# Changing a nanobody against the toxin RelE

The target is the addiction module toxin RelE from Campylobacterales.

Target sequence: MPFKIQYYPEVFEDLEALSDDEFLEVDAYIEKLKVNPFLVSLPLENLGDNLLSECRKIYIANATIRMVIRVKNNEIQIVELIAVGPRAGGIVYDEAYRRLVDSGIGL

Starting nanobody, numbered sequentially along the chain: EVQLVESGGGLVQPGGSLRLSCAASGFTFGDYYMSWVRQAPGKGLEWVSYIRAKSGVTNYADSVKGRFTISRDNSKNTLYLQMNSLRAEDTASYYCARRSKTTGDNDVWGQGTLVTVSS

Here is the predicted structure of the unmutated complex.
Amino acid sequence: MPFKIQYYPEVFEDLEALSDDEFLEVDAYIEKLKVNPFLVSLPLENLGDNLLSECRKIYIANATIRMVIRVKNNEIQIVELIAVGPRAGGIVYDEAYRRLVDSGIGL
Amino acid sequence: EVQLVESGGGLVQPGGSLRLSCAASGFTFGDYYMSWVRQAPGKGLEWVSYIRAKSGVTNYADSVKGRFTISRDNSKNTLYLQMNSLRAEDTASYYCARRSKTTGDNDVWGQGTLVTVSS
């Protein structure tokens, strides 16, 4: 069964900030995520008990850009795109964490 | 009301050209990625091309690369598809579609415009 893709609200603007080549590579990976997200992503294993430990990463543009996802593989198969952006300084992971916290508050 | 209305289809000879237009209304056009999708008689839907919300980044199905050009004019709320070097296999109804900001799938469709390439 193919996975459905859901963007976190901020991801649209993340995608708009990418260069042409970066966006095309991200878009190609999104198509692969629909088929099998576990074959094309790596877990974020060294993060302890924080919300990012449930997430996976994908290297984009010679590892200068990261896509952070979460896979829900229950009765509904969903890949949540949480953040896409520069890896430098851990910015993409800080944003991903913030977005997960904000969504968990429910307000 | 959100609407997409295609125009510019018609009968054309192989090797010819057509320019399709899609007039958008009822939403902030410049905020959405837009797509062209086609359906040949008796066939399923085939994605043709998309363009990012900013004018610039485009992508094409292999079957149309180098022959078709997608573009947009956000000041006129209009999407375009320039089709050159048309072939019989390009015969289809062509649909303009808006990509969802939350899924990336198409969520609003036009009624389509028919392109017939006669051999």

All structures and effects on binding here are computed rather than measured, so they may be mistaken.

## Tyr33→Asp

Tyr33→Asp, in the binder's CDR1, is predicted to be severely damaging. The tyrosine lies against target Phe12, Glu16 and Phe23 and hydrogen-bonds to Glu16, whereas the aspartate variant cannot be placed reliably. Removing a ring from between two phenylalanines while putting a negative charge beside a glutamate probably costs twice over. The starting design remains the current lead.

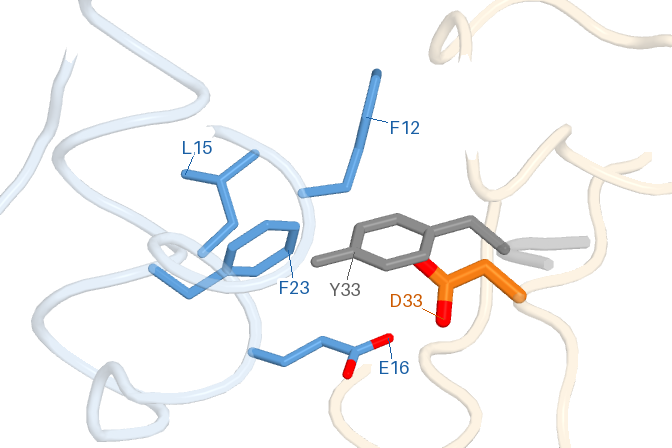
Tyr33→Asp beside target Phe12, Leu15, Glu16 and Phe23, with the old side chain gray, the new one orange and target residues blue. The close-ups each come from a single predicted structure, whose polar contacts are dashed; the discussion ignores those that don't recur across predictions.

## Tyr33→Phe + Lys101→Arg

Together, Tyr33→Phe + Lys101→Arg are predicted to boost binding. Phe33 keeps the tyrosine's neighbors but gives up its hydrogen bond, and Arg101 in CDR3 rests against target Phe12 as the lysine does. Binder Arg52 also loses a bond to the backbone of target Glu16. The contacts do not explain the gain, and neither change can be credited alone. The pair becomes the current lead.

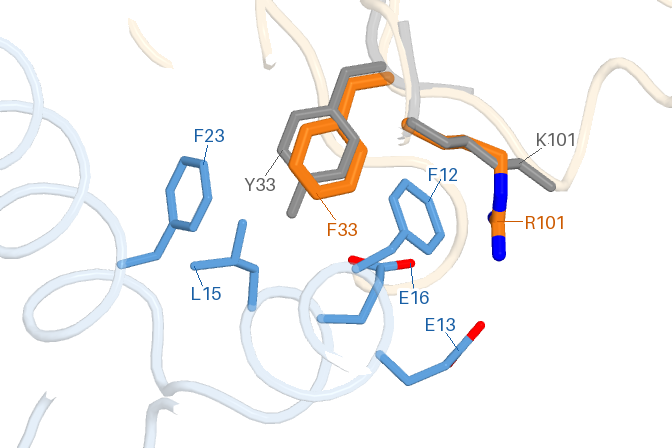
Tyr33→Phe + Lys101→Arg near target Phe12, Glu13, Glu16 and Phe23.

## Arg101→Leu + Gly104→Arg

The CDR3 pair Arg101→Leu + Gly104→Arg is computed to be highly unfavorable. In the current lead, Arg101 meets target Phe12 and Gly104 only grazes target Tyr7; the variant has no dependable binding geometry. Leucine removes a charge, and arginine may crowd a spot suited to glycine. Either could be responsible, and both are dropped.

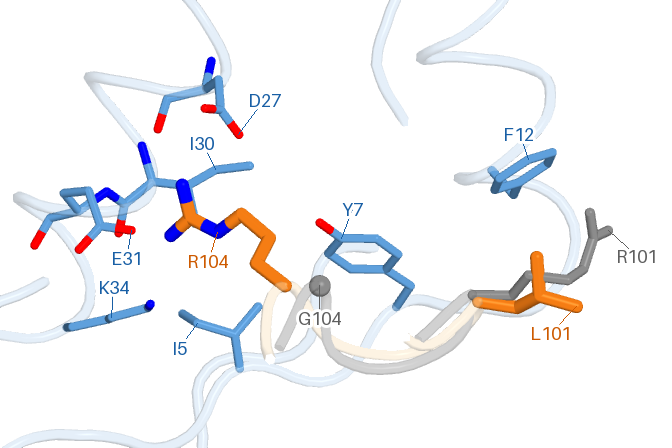
Arg101→Leu + Gly104→Arg, overlaid on the earlier design's pose, near target Tyr7, Phe12, Asp27 and Lys34.

## Arg101→Trp + Thr102→Glu

Arg101→Trp + Thr102→Glu is predicted to diminish binding sharply and is discarded. Binder Thr102 normally pairs backbone to backbone with Tyr7, on a target strand, but here no trustworthy complex emerges. Glutamate could make that bond in principle, so its side chain may disturb the loop, or tryptophan may fit poorly against target Phe12.

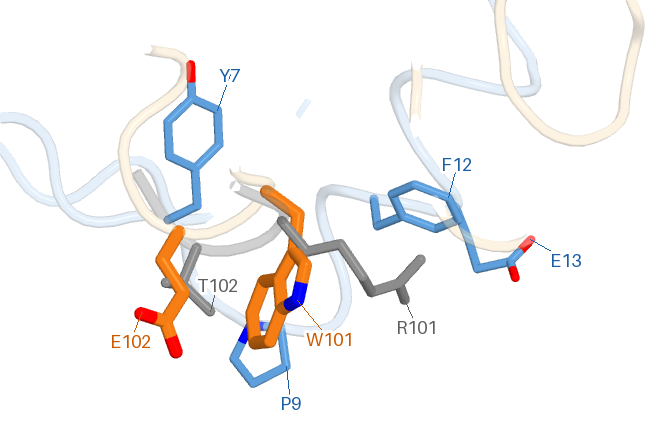
Arg101→Trp + Thr102→Glu beside target Tyr7, Pro9, Phe12 and Glu13.

## Tyr32→Phe + Ser100→Leu

A strongly deleterious effect is predicted for Tyr32→Phe + Ser100→Leu, so the current lead stands. Binder Tyr32 in CDR1 only brushes target Phe12, and Ser100 in CDR3 only brushes target Tyr7, yet the variant's placement becomes uncertain. Such faint contacts cannot explain this; the original residues may help shape the loops.

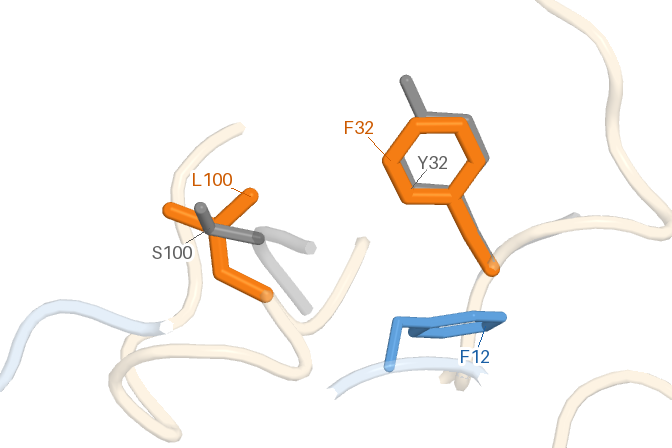
Tyr32→Phe + Ser100→Leu, overlaid on the earlier design's pose, near target Phe12.

## Tyr50→His

Tyr50→His, in CDR2, is predicted to be neutral. Histidine keeps the contact with target Phe23 but loses the hydrogen bond to target Asp27. Elsewhere, binder Phe33 reaches target Leu15, and binder Arg52 and Ser55 gain hydrogen bonds to target Ser19 and Glu16, respectively. These may offset the loss, or the Asp27 bond may matter little. The change is not kept.

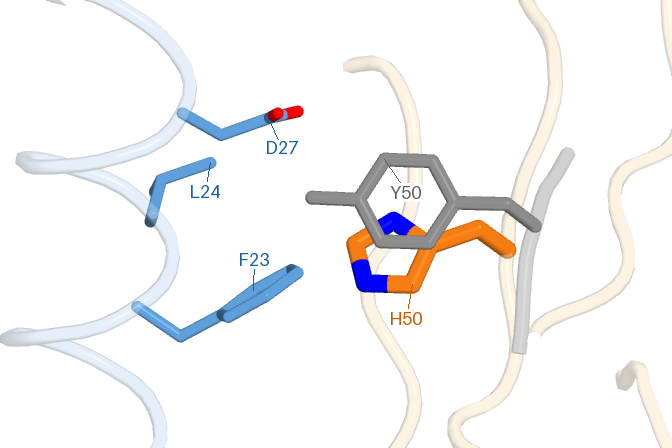
Tyr50→His next to target Phe23, Leu24 and Asp27.

## Lys54→Ala

Lys54→Ala is predicted to be tolerated, with no clear gain. This CDR2 position hydrogen-bonds to target Glu16 through its own backbone, which alanine does equally well. The long side chain therefore seems dispensable at this stage, although the current lead retains it.

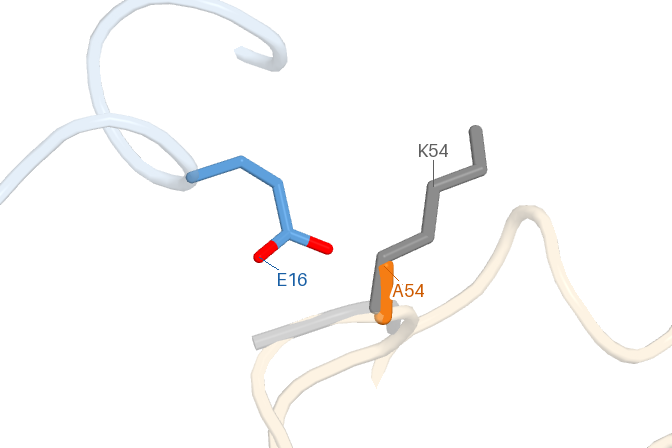
Lys54→Ala beside target Glu16.

## Arg101→Asp + Asn106→Glu

Arg101→Asp + Asn106→Glu is computed to be unfavorable and is set aside. Binder Asp101 still touches target Phe12, and position 106 makes no lasting contact either way. Charge is a plausible cause, since the pair makes CDR3 more negative against an acidic surface, though the two effects cannot be separated.

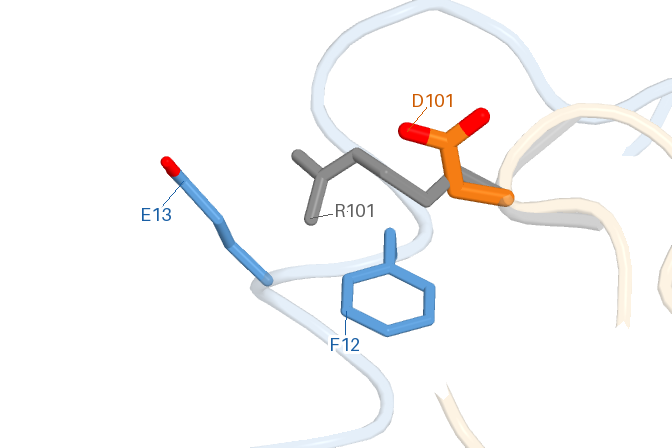
Arg101→Asp near target Phe12 and Glu13.

## Val57→Arg

Val57→Arg, in CDR2, is predicted to be beneficial. Valine merely sits against Asp20 of the target, while arginine forms a salt bridge with it, a better chemical match for a carboxylate. Binder Phe33, Arg52 and Lys54 also gain contacts with target Leu15, Ser19 and Glu16, respectively. This candidate becomes the current lead.

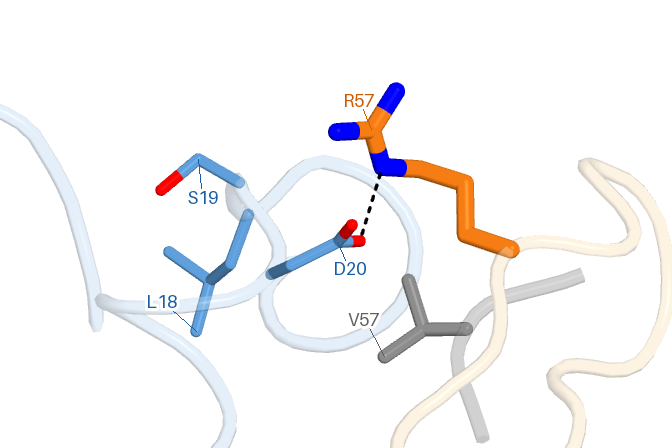
Val57→Arg beside target Leu18, Ser19 and Asp20.

## Ser100→Asp

The prediction for Ser100→Asp is neutral. The binder's serine makes only a glancing contact with target Tyr7, and aspartate makes no consistent one. A small polar residue seems sufficient here, and a negative charge appears harmless when it stays clear of the target. Serine stays.

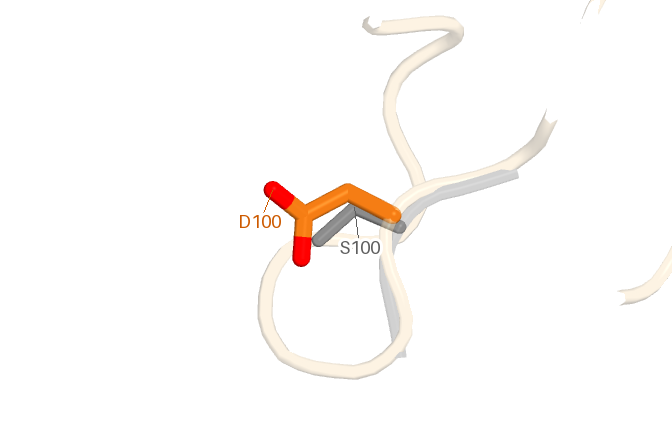
Ser100→Asp, with no target residue close enough to be drawn.

## Tyr50→Phe

Tyr50→Phe is computed to be favorable and enters the current lead. By now the binder's tyrosine only skims target Phe23 and Asp27, whereas phenylalanine settles against Phe23. Shedding a hydroxyl that no longer forms a steady bond probably lets the ring sit better. The gain comes despite binder Arg99 losing a hydrogen bond to target Tyr7.

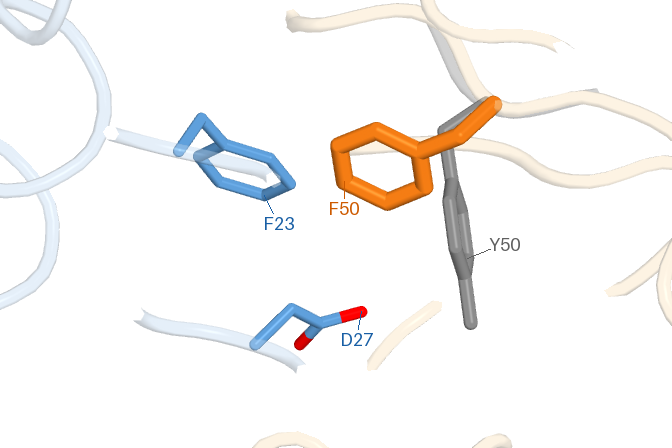
Tyr50→Phe next to target Phe23 and Asp27.

## Ser55→Gly + Ser100→Ile + Thr102→Ser + Thr103→Ile

Ser55→Gly + Ser100→Ile + Thr102→Ser + Thr103→Ile is predicted to be very damaging, and no convincing complex is found. In the current lead, Ser55 hydrogen-bonds to target Glu16, Thr102 pairs with the backbone of target Tyr7, and Ser100 and Thr103 lightly touch the same strand. Remodeling CDR3 may upset that pairing, but no single change can be blamed. None is carried forward.

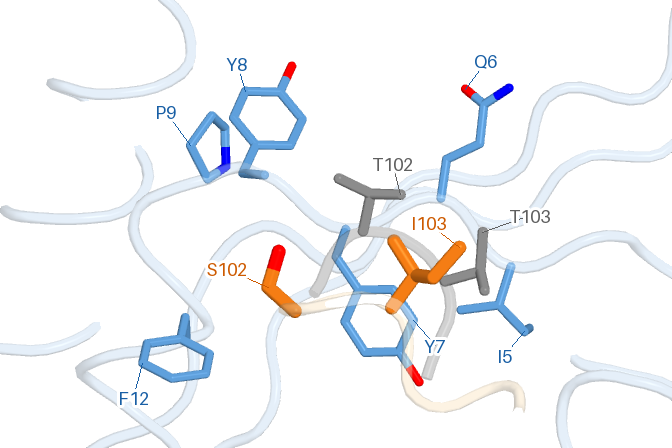
Thr102→Ser + Thr103→Ile along target Ile5, Gln6, Tyr7 and Tyr8.

## Phe29→Val + Ala53→Ser + Ser55→Gly + Asn106→Ser

Phe29→Val + Ala53→Ser + Ser55→Gly + Asn106→Ser is predicted to be advantageous, giving a new current lead. In CDR2, Ser53 keeps alanine's contact with target Phe12 and adds backbone and side-chain hydrogen bonds to target Glu16, just as Gly55 gives up its own. Binder Arg57 moves its salt bridge from target Asp20 to Glu16 and also bonds to that residue's backbone, while framework Trp47 meets target Leu24. Binder positions 29 and 106 have no steady contact before or after. The reorganization around Glu16 may account for the gain, but the credit belongs to the set.

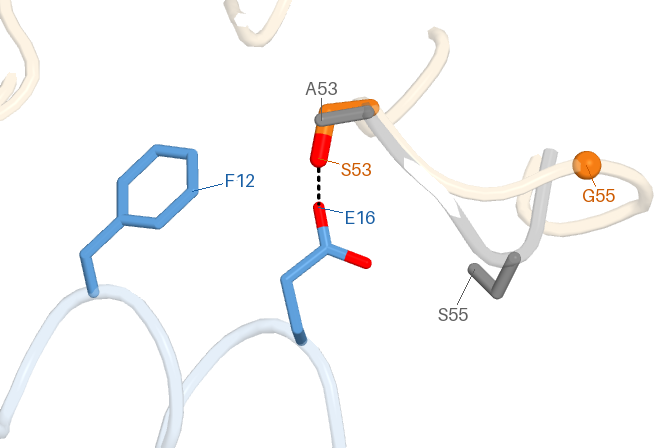
Ala53→Ser + Ser55→Gly near target Phe12 and Glu16.

## Arg101→Phe

On its own, Arg101→Phe is predicted to be highly deleterious and is not adopted. A ring might seem a natural partner for target Phe12, yet the arginine's contact gives way to an unresolved binding mode. The candidates with leucine or tryptophan here fare similarly, while the one with aspartate keeps its place at a predicted cost. This suggests that the position needs a polar side chain, preferably a positive one.

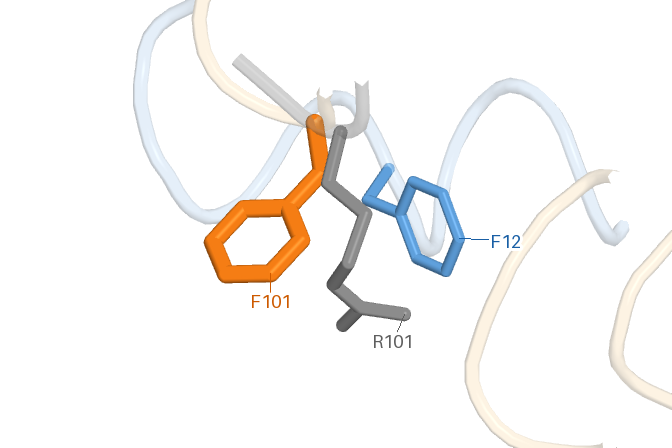
Arg101→Phe beside target Phe12.

## Phe33→Glu + Phe50→Tyr + Ser100→Asp + Thr102→Tyr

Phe33→Glu + Phe50→Tyr + Ser100→Asp + Thr102→Tyr is computed to be strongly unfavorable, with no credible placement on the target. Tyr50 and Asp100 have each been accommodated before, so suspicion falls on the other two. Glu33 replaces a ring touching target Phe12, Leu15, Glu16 and Phe23, echoing the aspartate result. Tyr102 adds bulk where the binder's backbone bonds to target Gln6 and Tyr7. The current lead is unchanged.

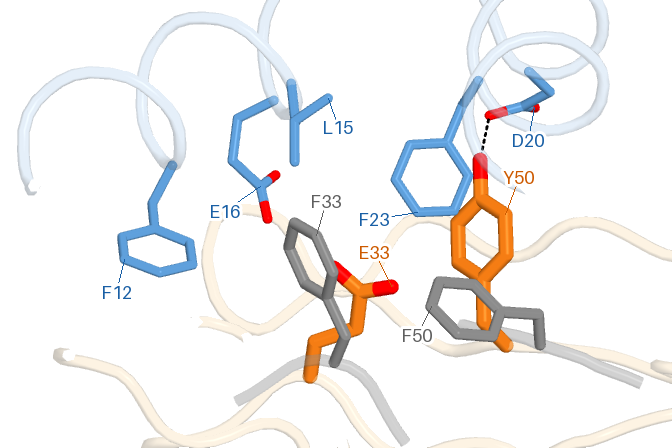
Phe33→Glu + Phe50→Tyr among target Phe12, Leu15, Glu16, Asp20 and Phe23.

## Phe33→Trp + Phe50→Leu

Phe33→Trp + Phe50→Leu is predicted to boost binding, and both changes are kept. Tryptophan retains all of phenylalanine's neighbors, extends to target Tyr7 and restores a hydrogen bond to target Glu16. Leu50 maintains the contact with target Phe23, while binder Arg57 loses its salt bridge to Glu16. The smaller leucine may leave room for the larger ring, though neither change is tested alone.

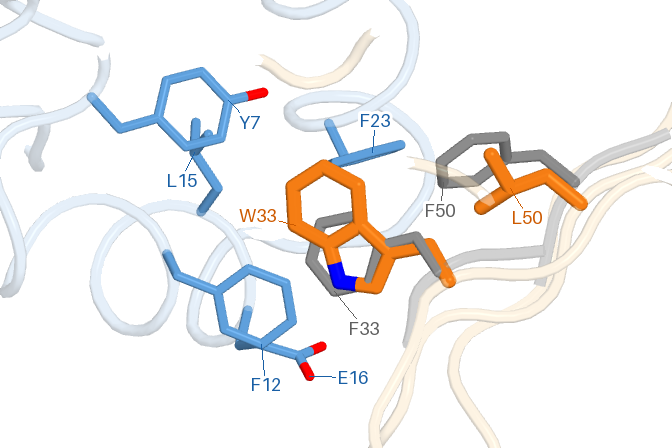
Phe33→Trp + Phe50→Leu among target Tyr7, Phe12, Leu15, Glu16 and Phe23.

## The final design

This last candidate is the best overall, with a confidently modeled interface and far better predicted binding than the start. It carries Phe29→Val + Tyr33→Trp + Tyr50→Leu + Ala53→Ser + Ser55→Gly + Val57→Arg + Lys101→Arg + Asn106→Ser.

Final sequence: EVQLVESGGGLVQPGGSLRLSCAASGFTVGDYWMSWVRQAPGKGLEWVSLIRSKGGRTNYADSVKGRFTISRDNSKNTLYLQMNSLRAEDTASYYCARRSRTTGDSDVWGQGTLVTVSS

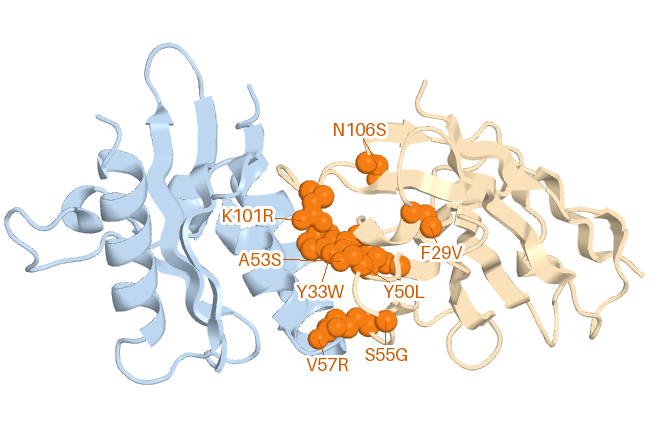
The whole final complex, with the target pale blue, the binder pale orange and side chains that differ from the start as orange spheres.

## What this target wants from a binder

The predictions favor an aromatic residue at binder position 33, covering target Phe12, Leu15 and Phe23; tryptophan also reaches Tyr7 and bonds to Glu16. Beside it, position 50 does best with a nonpolar side chain against target Phe23.

Around this core, they favor positive charges and hydrogen-bond donors. Binder Arg52 grips the target backbone at Leu15, Glu16, Leu18 and Ser19 and forms a salt bridge with Asp20, while binder Ser53 and Arg57 bond to target Glu16. Binder Lys54 and Arg99 pair with target Glu13 and Asp27, and binder Asp105 meets an opposite charge in target Lys34. In CDR3, the favored arrangement keeps Arg101 against target Phe12 and the Thr102 backbone against target Gln6 and Tyr7.

The predictions argue against acidic residues at binder position 33 and hydrophobic ones at 101. Bulky hydrophobic residues at 100 and replacements of Thr102 also look risky, though that evidence comes only from combined changes.